User: How does a binder grip a helical surface where aromatic side chains lie among polar and charged ones? The target is a STAS/SEC14 domain-containing protein from Pseudomonadota, and the binder is a nanobody.

Target: MDYQLTLVEKPGYLHAIATGSNSRETVALYLMQGLKECEARGCRRVLIESRLEGPRLPPWDTFEIASWHARLDQGIFDAIAYVDAKAPADMLDFVENVTSSRGLPLRVFPSAAAAEQWLASTLDEANAPPAMTGQNA

Starting binder: EVQLVESGGGLVQAGGSLRLFCAASGFTVRDYNMAWLRQAPGKRREWVALILLNGKTYYADSVKDRFTISRDNAKNTVSLQMNSLKPEDTAIYFCARDSDGEGFLWGQGTQVTVSS

Here is the predicted structure of the unmutated complex.
């Protein structure tokens, strides 16, 4: 396998870390593996952290993968945080916009620490009295 | 009866402009991410432009700053304004609707030919 997915159970979410080579195949495979692992554990909150090496995918490949997962992941997750420190900010913005346009509860972050803070805040909001909170576009 | 029909293609000199239109029937373009792709003879189909539900737009590097994708919800159309056309822009241009679980919906395409 040209990649490895490491799973770390955290309070309130699963932390999935992908290492290896960045390619259309490895990205599609690790995302599918992550989905299956979350389903098997009944985990509805995930931090996906890409540490894959190499050039990031072209925009259309990125769109197709994000679009496919937005359909497959419907109803499975309450929150998805995505981290890829090697990705350009405009690519991360693109991923977030494509997935959120399909209703997937995904946000992108520059670091795992920022992602963890957001995951904690969405859990607190889920348990808070009914009051609307803002969300990023 | 769900379909996409492209129009507006033709022959134009390099440096010229064309506007392509994509008319949708059987669904509302507002509800889908919409794209333009193109295929030159003997080449693979390549992505050109994308417009998301929230109105954000994205472009292939080869057409950025020359092409503009837009959506007209009242007419249920998507358009592609193509400026500063180059011979390498010669292709059949296809409108595409994002997948709803059964794959992308494609139009028949419209030919754009850019002469030197």

Reply: It has to cover the greasy rings while finding partners for any polar groups it takes out of water. Every structure and outcome here is predicted, with no binding measurements involved.

User: In the first trial, the binder's CDR2 residue Leu53 starts against target Ser101. True or false: Leu53Ile weakens predicted binding.

Reply: False, it is predicted to strengthen, and this variant becomes the baseline, the design that further edits build on. Ile53 still touches Ser101, so the contacts don't explain the gain.

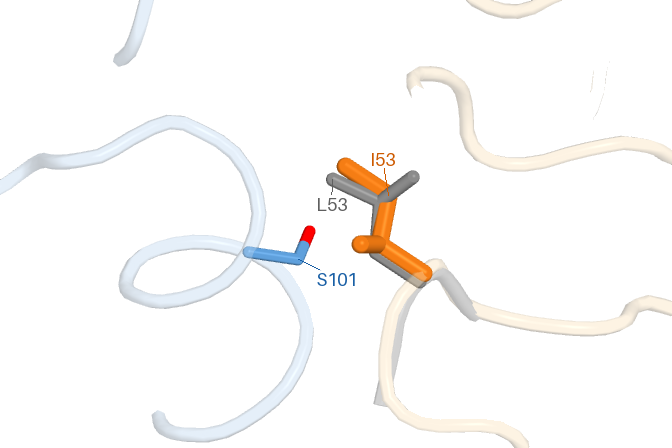
Leu53Ile beside target Ser101, with the old side chain gray, the new one orange and the target blue. In every panel, a dashed line is a polar contact in that particular model; the text follows the consensus of the predictions, so the two can differ.

User: Asp100 in CDR3 only grazes target Arg71 and Arg102. What happens with Asp100Gly?

Reply: Predicted binding deteriorates sharply. Gly100 still grazes both, but binder Ser99 loses its backbone hydrogen bond to Arg102. Removing a negative charge near two arginines may hurt in this loop context, though the cause is uncertain.

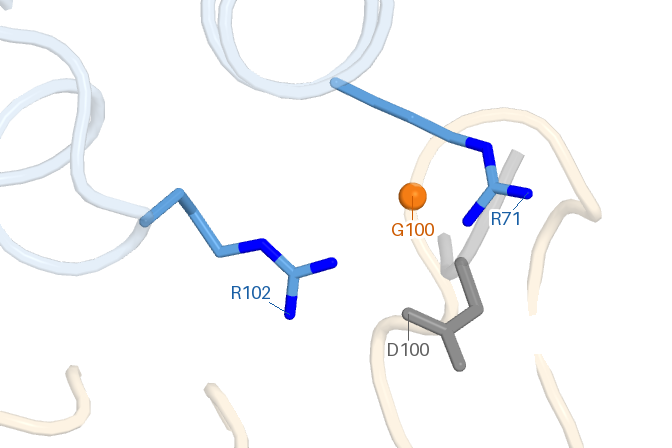
Asp100Gly near target Arg71 and Arg102.

User: How is binding affected by Asn33His/Asp100Gly/Gly101Pro? Asn33 in CDR1 touches target Phe63 and hydrogen-bonds to Ser101. Asp100 skims those arginines, and Gly101 skims target Trp68 and Arg71.

Reply: Positively, in the prediction, and all three edits join the baseline. His33 lies against target Phe63, Val98 and Arg102 and hydrogen-bonds to the Val98 backbone. Pro101 rests on target Trp68, Arg71 and Leu72, while Gly100 stays peripheral. Binder Ser99 again loses its bond, so that bond is dispensable here. The added packing may outweigh the glycine's cost, but no single edit can take the credit.

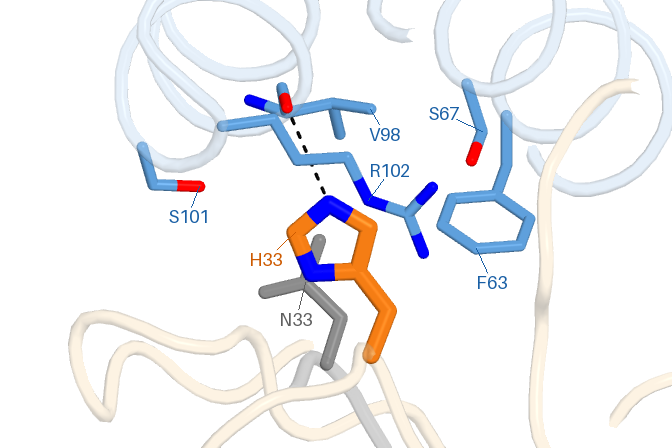
Asn33His among target Phe63, Val98, Ser101 and Arg102.

User: Leu50 in CDR2 covers target Phe63 and Phe94, Asn54 hydrogen-bonds to target Asn97, and Pro101 has the packing just described. Is it correct that Leu50Arg/Asn54Gly/Pro101Gln outperforms the baseline?

Reply: Incorrect; it is predicted to underperform badly. No reliable bound arrangement emerges, so the new contacts are unknown. A charge pushed between aromatic rings is one plausible cause.

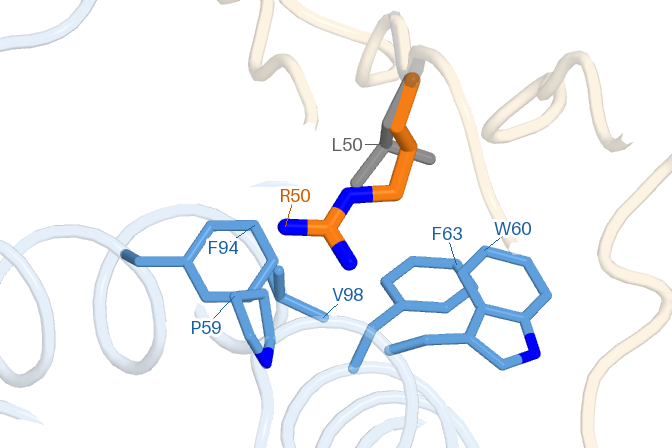
Leu50Arg overlaid on the baseline pose, near target Trp60, Phe63 and Phe94.

User: His33 fits against target Phe63, Val98 and Arg102. True or false: His33Trp makes a weaker binder.

Reply: True, it is predicted to be far weaker, and its placement is uncertain. Tryptophan may be too bulky to reproduce histidine's bond to the target backbone.

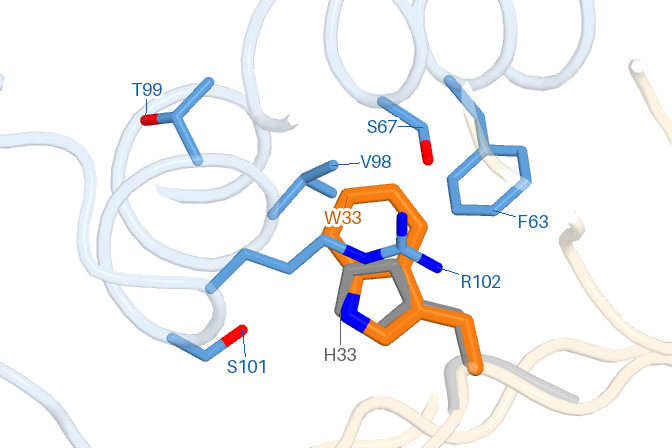
His33Trp overlaid on the baseline pose, near target Phe63, Val98 and Arg102.

User: What happens with Leu50Arg/Leu52Pro/Tyr58Phe, all in CDR2? Leu50 covers the two target phenylalanines, Leu52 touches target Asn97 and Val98, and Tyr58 touches target Phe94 and hydrogen-bonds to Asn97.

Reply: Modelled binding deteriorates greatly, with no trustworthy complex. Arginine may again bury a charge, proline may distort the loop, and phenylalanine lacks the bonding hydroxyl. Their effects can't be separated.

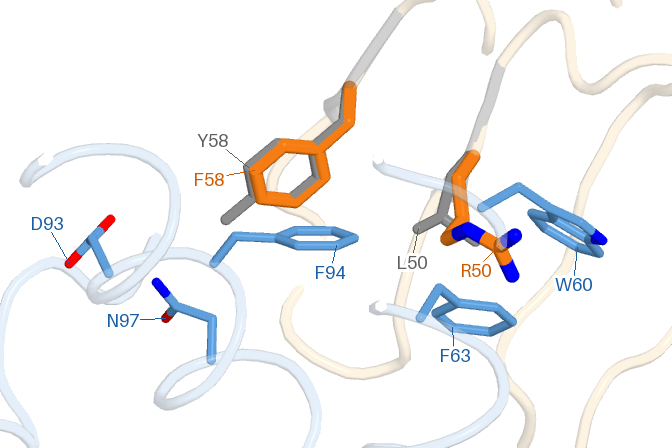
Leu50Arg and Tyr58Phe overlaid on the baseline pose, near target Phe63, Phe94 and Asn97.

User: Binder Leu52 and Asn54 both engage target Asn97, while neighboring Gly55 has no lasting contact. How is binding affected by Leu52Tyr/Asn54Tyr/Gly55Leu?

Reply: Very negatively, by prediction. The binder finds no dependable position, perhaps because three larger side chains crowd this turn of CDR2.

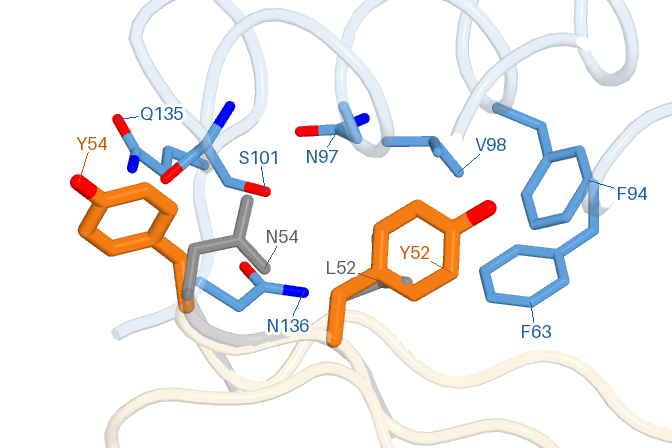
Leu52Tyr and Asn54Tyr overlaid on the baseline pose, near target Asn97, Val98 and Ser101.

User: The binder's Glu102, in CDR3, just brushes target Arg71. Is it correct that Glu102Leu beats the baseline?

Reply: Incorrect; its computed binding is much poorer. Leu102 makes no persistent contact, and binder Pro101 loses target Leu72. The acid may have offered longer-range attraction to the arginine or helped position the loop.

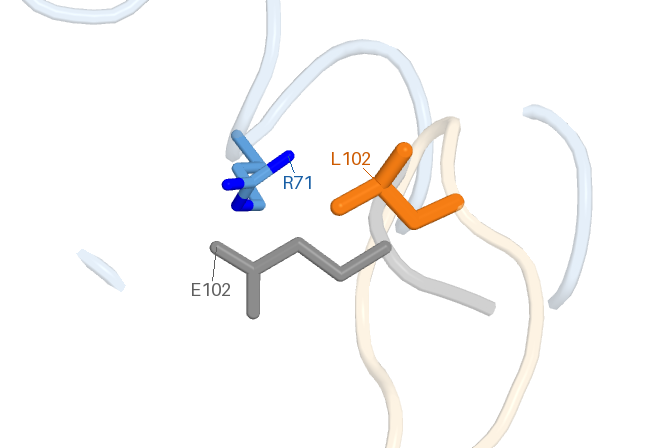
Glu102Leu near target Arg71.

User: True or false: His33Leu, replacing the ring that touches target Phe63 and bonds to the Val98 backbone, weakens binding.

Reply: True, predicted binding is much weaker, and no clear pose forms. Leucine's side chain cannot hydrogen-bond. Taken with tryptophan, this suggests the position needs a particular shape and polarity.

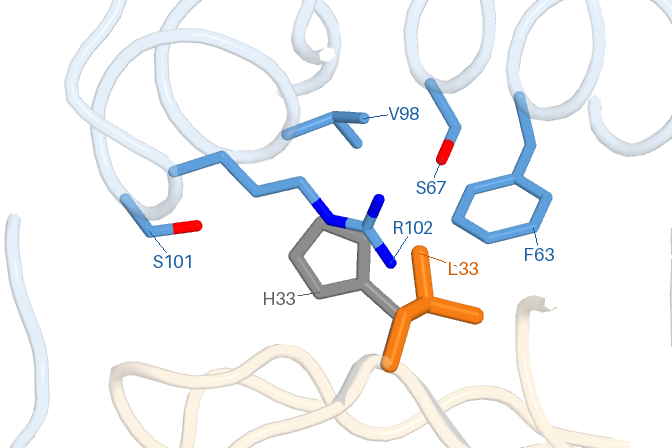
His33Leu overlaid on the baseline pose, near target Phe63, Val98 and Arg102.

User: What happens with Leu52Thr/Tyr58Arg/Asp98Glu? Leu52 and Tyr58 both contact target Asn97. Asp98 in CDR3 touches target Phe63, hydrogen-bonds to Ser67 and forms a salt bridge with Arg102.

Reply: Binding is expected to deteriorate severely, and the geometry is unresolved. Glutamate keeps the charge but may overreach, while the other edits may strip away nonpolar packing.

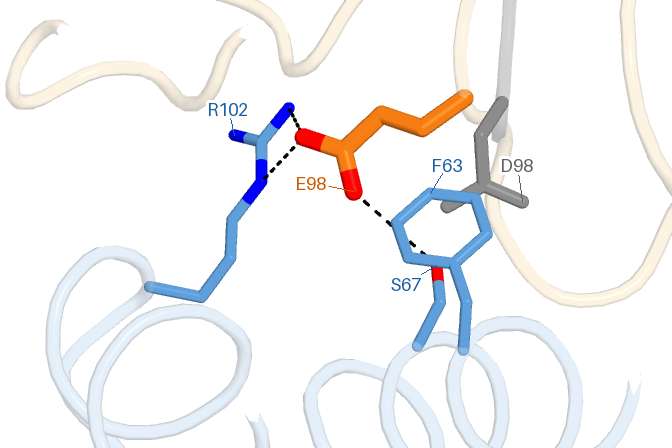
Asp98Glu near target Phe63, Ser67 and Arg102.

User: Tyr32 in CDR1 has no stable contact, Asn54 bonds to target Asn97, and Ser99 skims target Arg71 and Arg102. How is binding affected by Tyr32Phe/Asn54Thr/Ser99Arg?

Reply: Negatively, with a large predicted drop. Thr54 loses the Asn97 bond and only grazes target Ser101. Phe32 brushes target Arg102, and Arg99 brushes Arg71. Both the missing bond and the added positive charge could contribute.

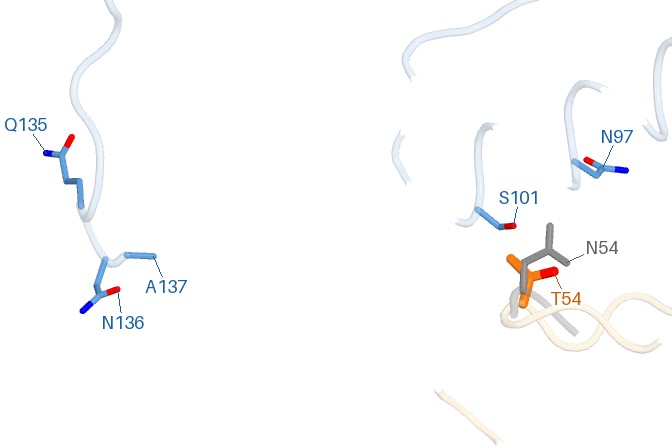
Asn54Thr near target Asn97 and Ser101.

User: Is it correct that Arg30Ser/His33Asp/Pro101Gly outperforms the baseline? Arg30 in CDR1 has no regular partner, His33 bonds to target Val98, and Pro101 rests on target Trp68, Arg71 and Leu72.

Reply: Incorrect; it is predicted to underperform. Asp33 keeps target Phe63 and gains a salt bridge to Arg102, but loses Val98. Gly101 merely skims Trp68, Ser30 stays unengaged, and binder Asn54 loses its Asn97 bond. The new charge pair apparently cannot repay those losses.

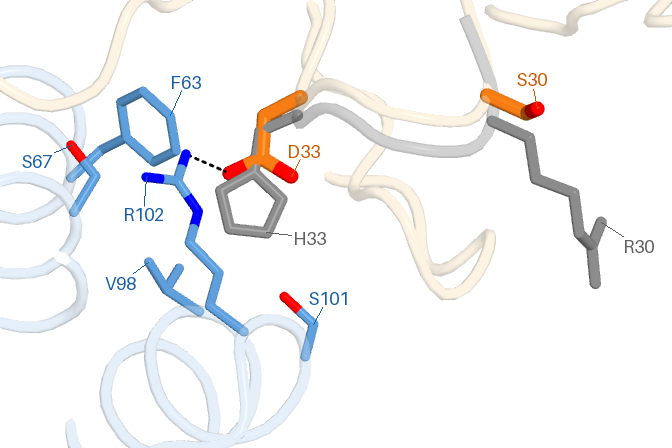
His33Asp and Arg30Ser, with target Phe63, Val98 and Arg102.

User: True or false: Tyr32Arg/Asn54Leu/Phe104Leu weakens binding. Tyr32 lacks a steady partner, Asn54 bonds to target Asn97, and Phe104 in CDR3 lies on target Trp60 and Phe63.

Reply: True, modelled binding is far weaker. Arg32 sits near target Arg71 and Arg102, probably repelling them. Leu54 keeps target Ser101 but loses the Asn97 bond, and Leu104 reaches only Trp60. Any of these could matter.

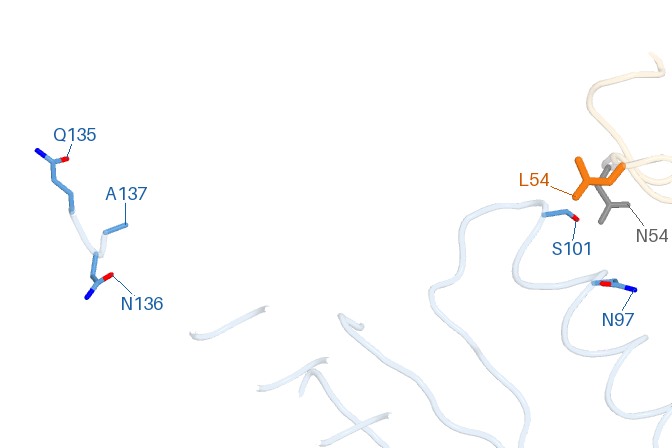
Asn54Leu near target Asn97 and Ser101.

User: What happens with Leu52Thr alone, given that the leucine rests on target Asn97 and Val98?

Reply: Predicted binding deteriorates steeply. Thr52 hydrogen-bonds to Asn97 but leaves Val98, and binder Asn54 and Lys56 lose their hold on Asn97. Leucine's packing probably seats the loop, so a new hydrogen bond is a poor trade for it.

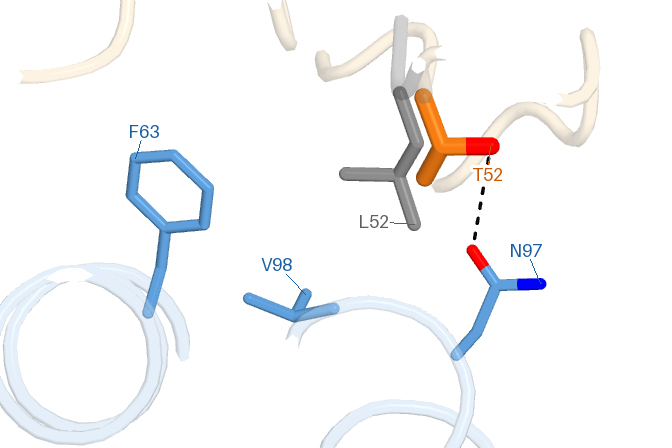
Leu52Thr near target Phe63, Asn97 and Val98.

User: Asp31 in CDR1 has no lasting contact, Leu50 covers target Phe63 and Phe94, and Ser99 skims the target arginines. How is binding affected by Asp31Asn/Leu50Val/Ser99Pro?

Reply: Positively, as computed, and all three edits enter the baseline. Pro99 settles on target Ser67 and Trp68, Val50 keeps only Phe63, and Asn31 brushes Arg102. Binder Tyr58 gains a hydrogen bond to target Asp93, and framework Trp106 reaches target Trp60. In exchange, binder Asp98 loses its Ser67 bond, and Pro101 leaves Trp68 and Leu72. Proline may stiffen CDR3 while the smaller valine lets the interface resettle, though neither is tested alone.

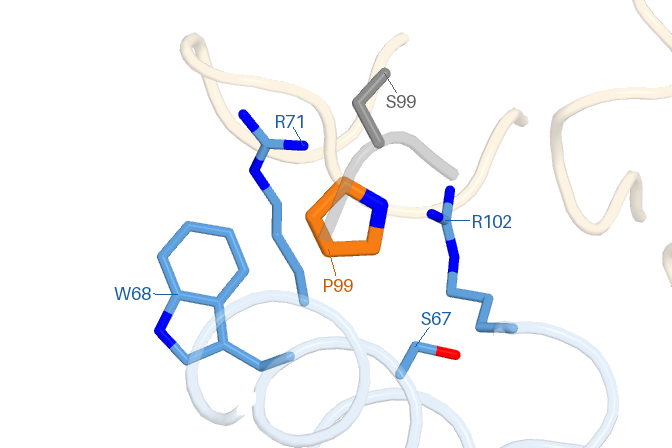
Ser99Pro near target Ser67, Trp68, Arg71 and Arg102.

User: Is it correct that His33Phe/Asp98Ser/Pro99Ser outperforms this baseline? His33 bonds to target Val98, Asp98 pairs with target Arg102, and Pro99 lies on target Ser67 and Trp68.

Reply: Incorrect; predicted binding falls far short, with no convincing complex. The edits remove a hydrogen-bonding ring, a charge and a backbone constraint, and each loss may contribute.

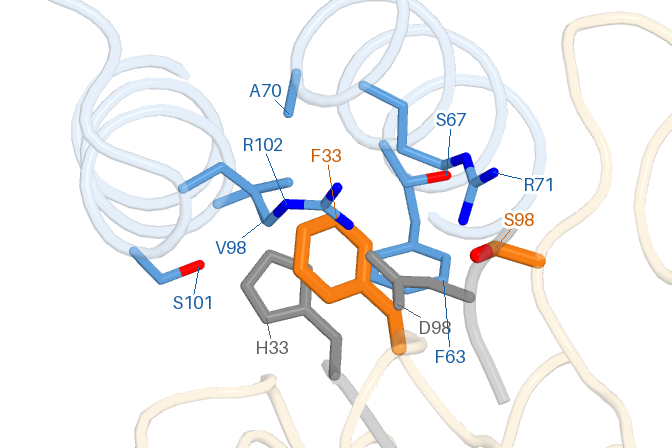
His33Phe and Asp98Ser overlaid on the baseline pose, near target Phe63, Ser67, Val98 and Arg102.

User: Which design comes out best overall?

Reply: The one carrying Asp31Asn/Asn33His/Leu50Val/Leu53Ile/Ser99Pro/Asp100Gly/Gly101Pro. It is predicted to bind far better than the start, with a confidently modelled interface.

Its sequence: EVQLVESGGGLVQAGGSLRLFCAASGFTVRNYHMAWLRQAPGKRREWVAVILINGKTYYADSVKDRFTISRDNAKNTVSLQMNSLKPEDTAIYFCARDPGPEGFLWGQGTQVTVSS

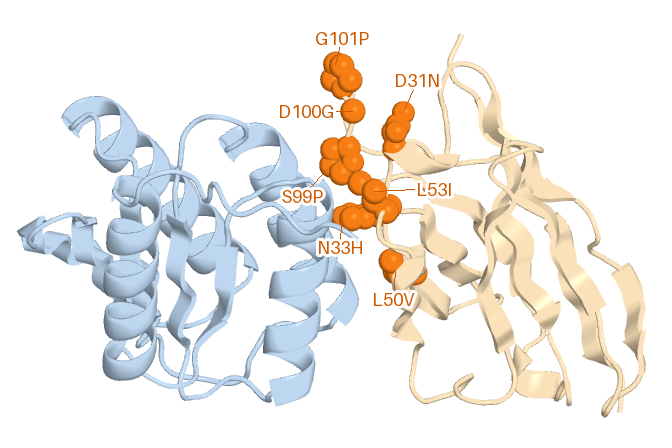
The final complex, with the target pale blue, the binder pale orange and the changed side chains as orange spheres.

User: So what does this target want from a binder?

Reply: The predictions favor a nonpolar cover over target Trp60 and Phe63, supplied by binder Ala35, Leu37, Trp47, Val50, Phe104 and Trp106. Beside it, they favor histidine at binder position 33, which both packs and bonds to the target backbone.

In CDR2, they favor Leu52 against target Val98, Ile53 against Ser101, Asn54 bonding to Asn97, and Lys56 and Tyr58 pairing with Asp93. In CDR3, they favor Asp98 opposite target Arg102, followed by Pro99, Gly100 and Pro101 along target Ser67, Trp68 and Arg71, with Glu102 retained. Several of these preferences rest only on contacts or grouped edits.

They disfavor tryptophan or leucine at binder position 33, threonine at 52, leucine at 102, and Asp100Gly on its own. Less directly, they argue against arginine at 50, replacing Asn54 or Asp98, and adding positive charge near the target's arginines.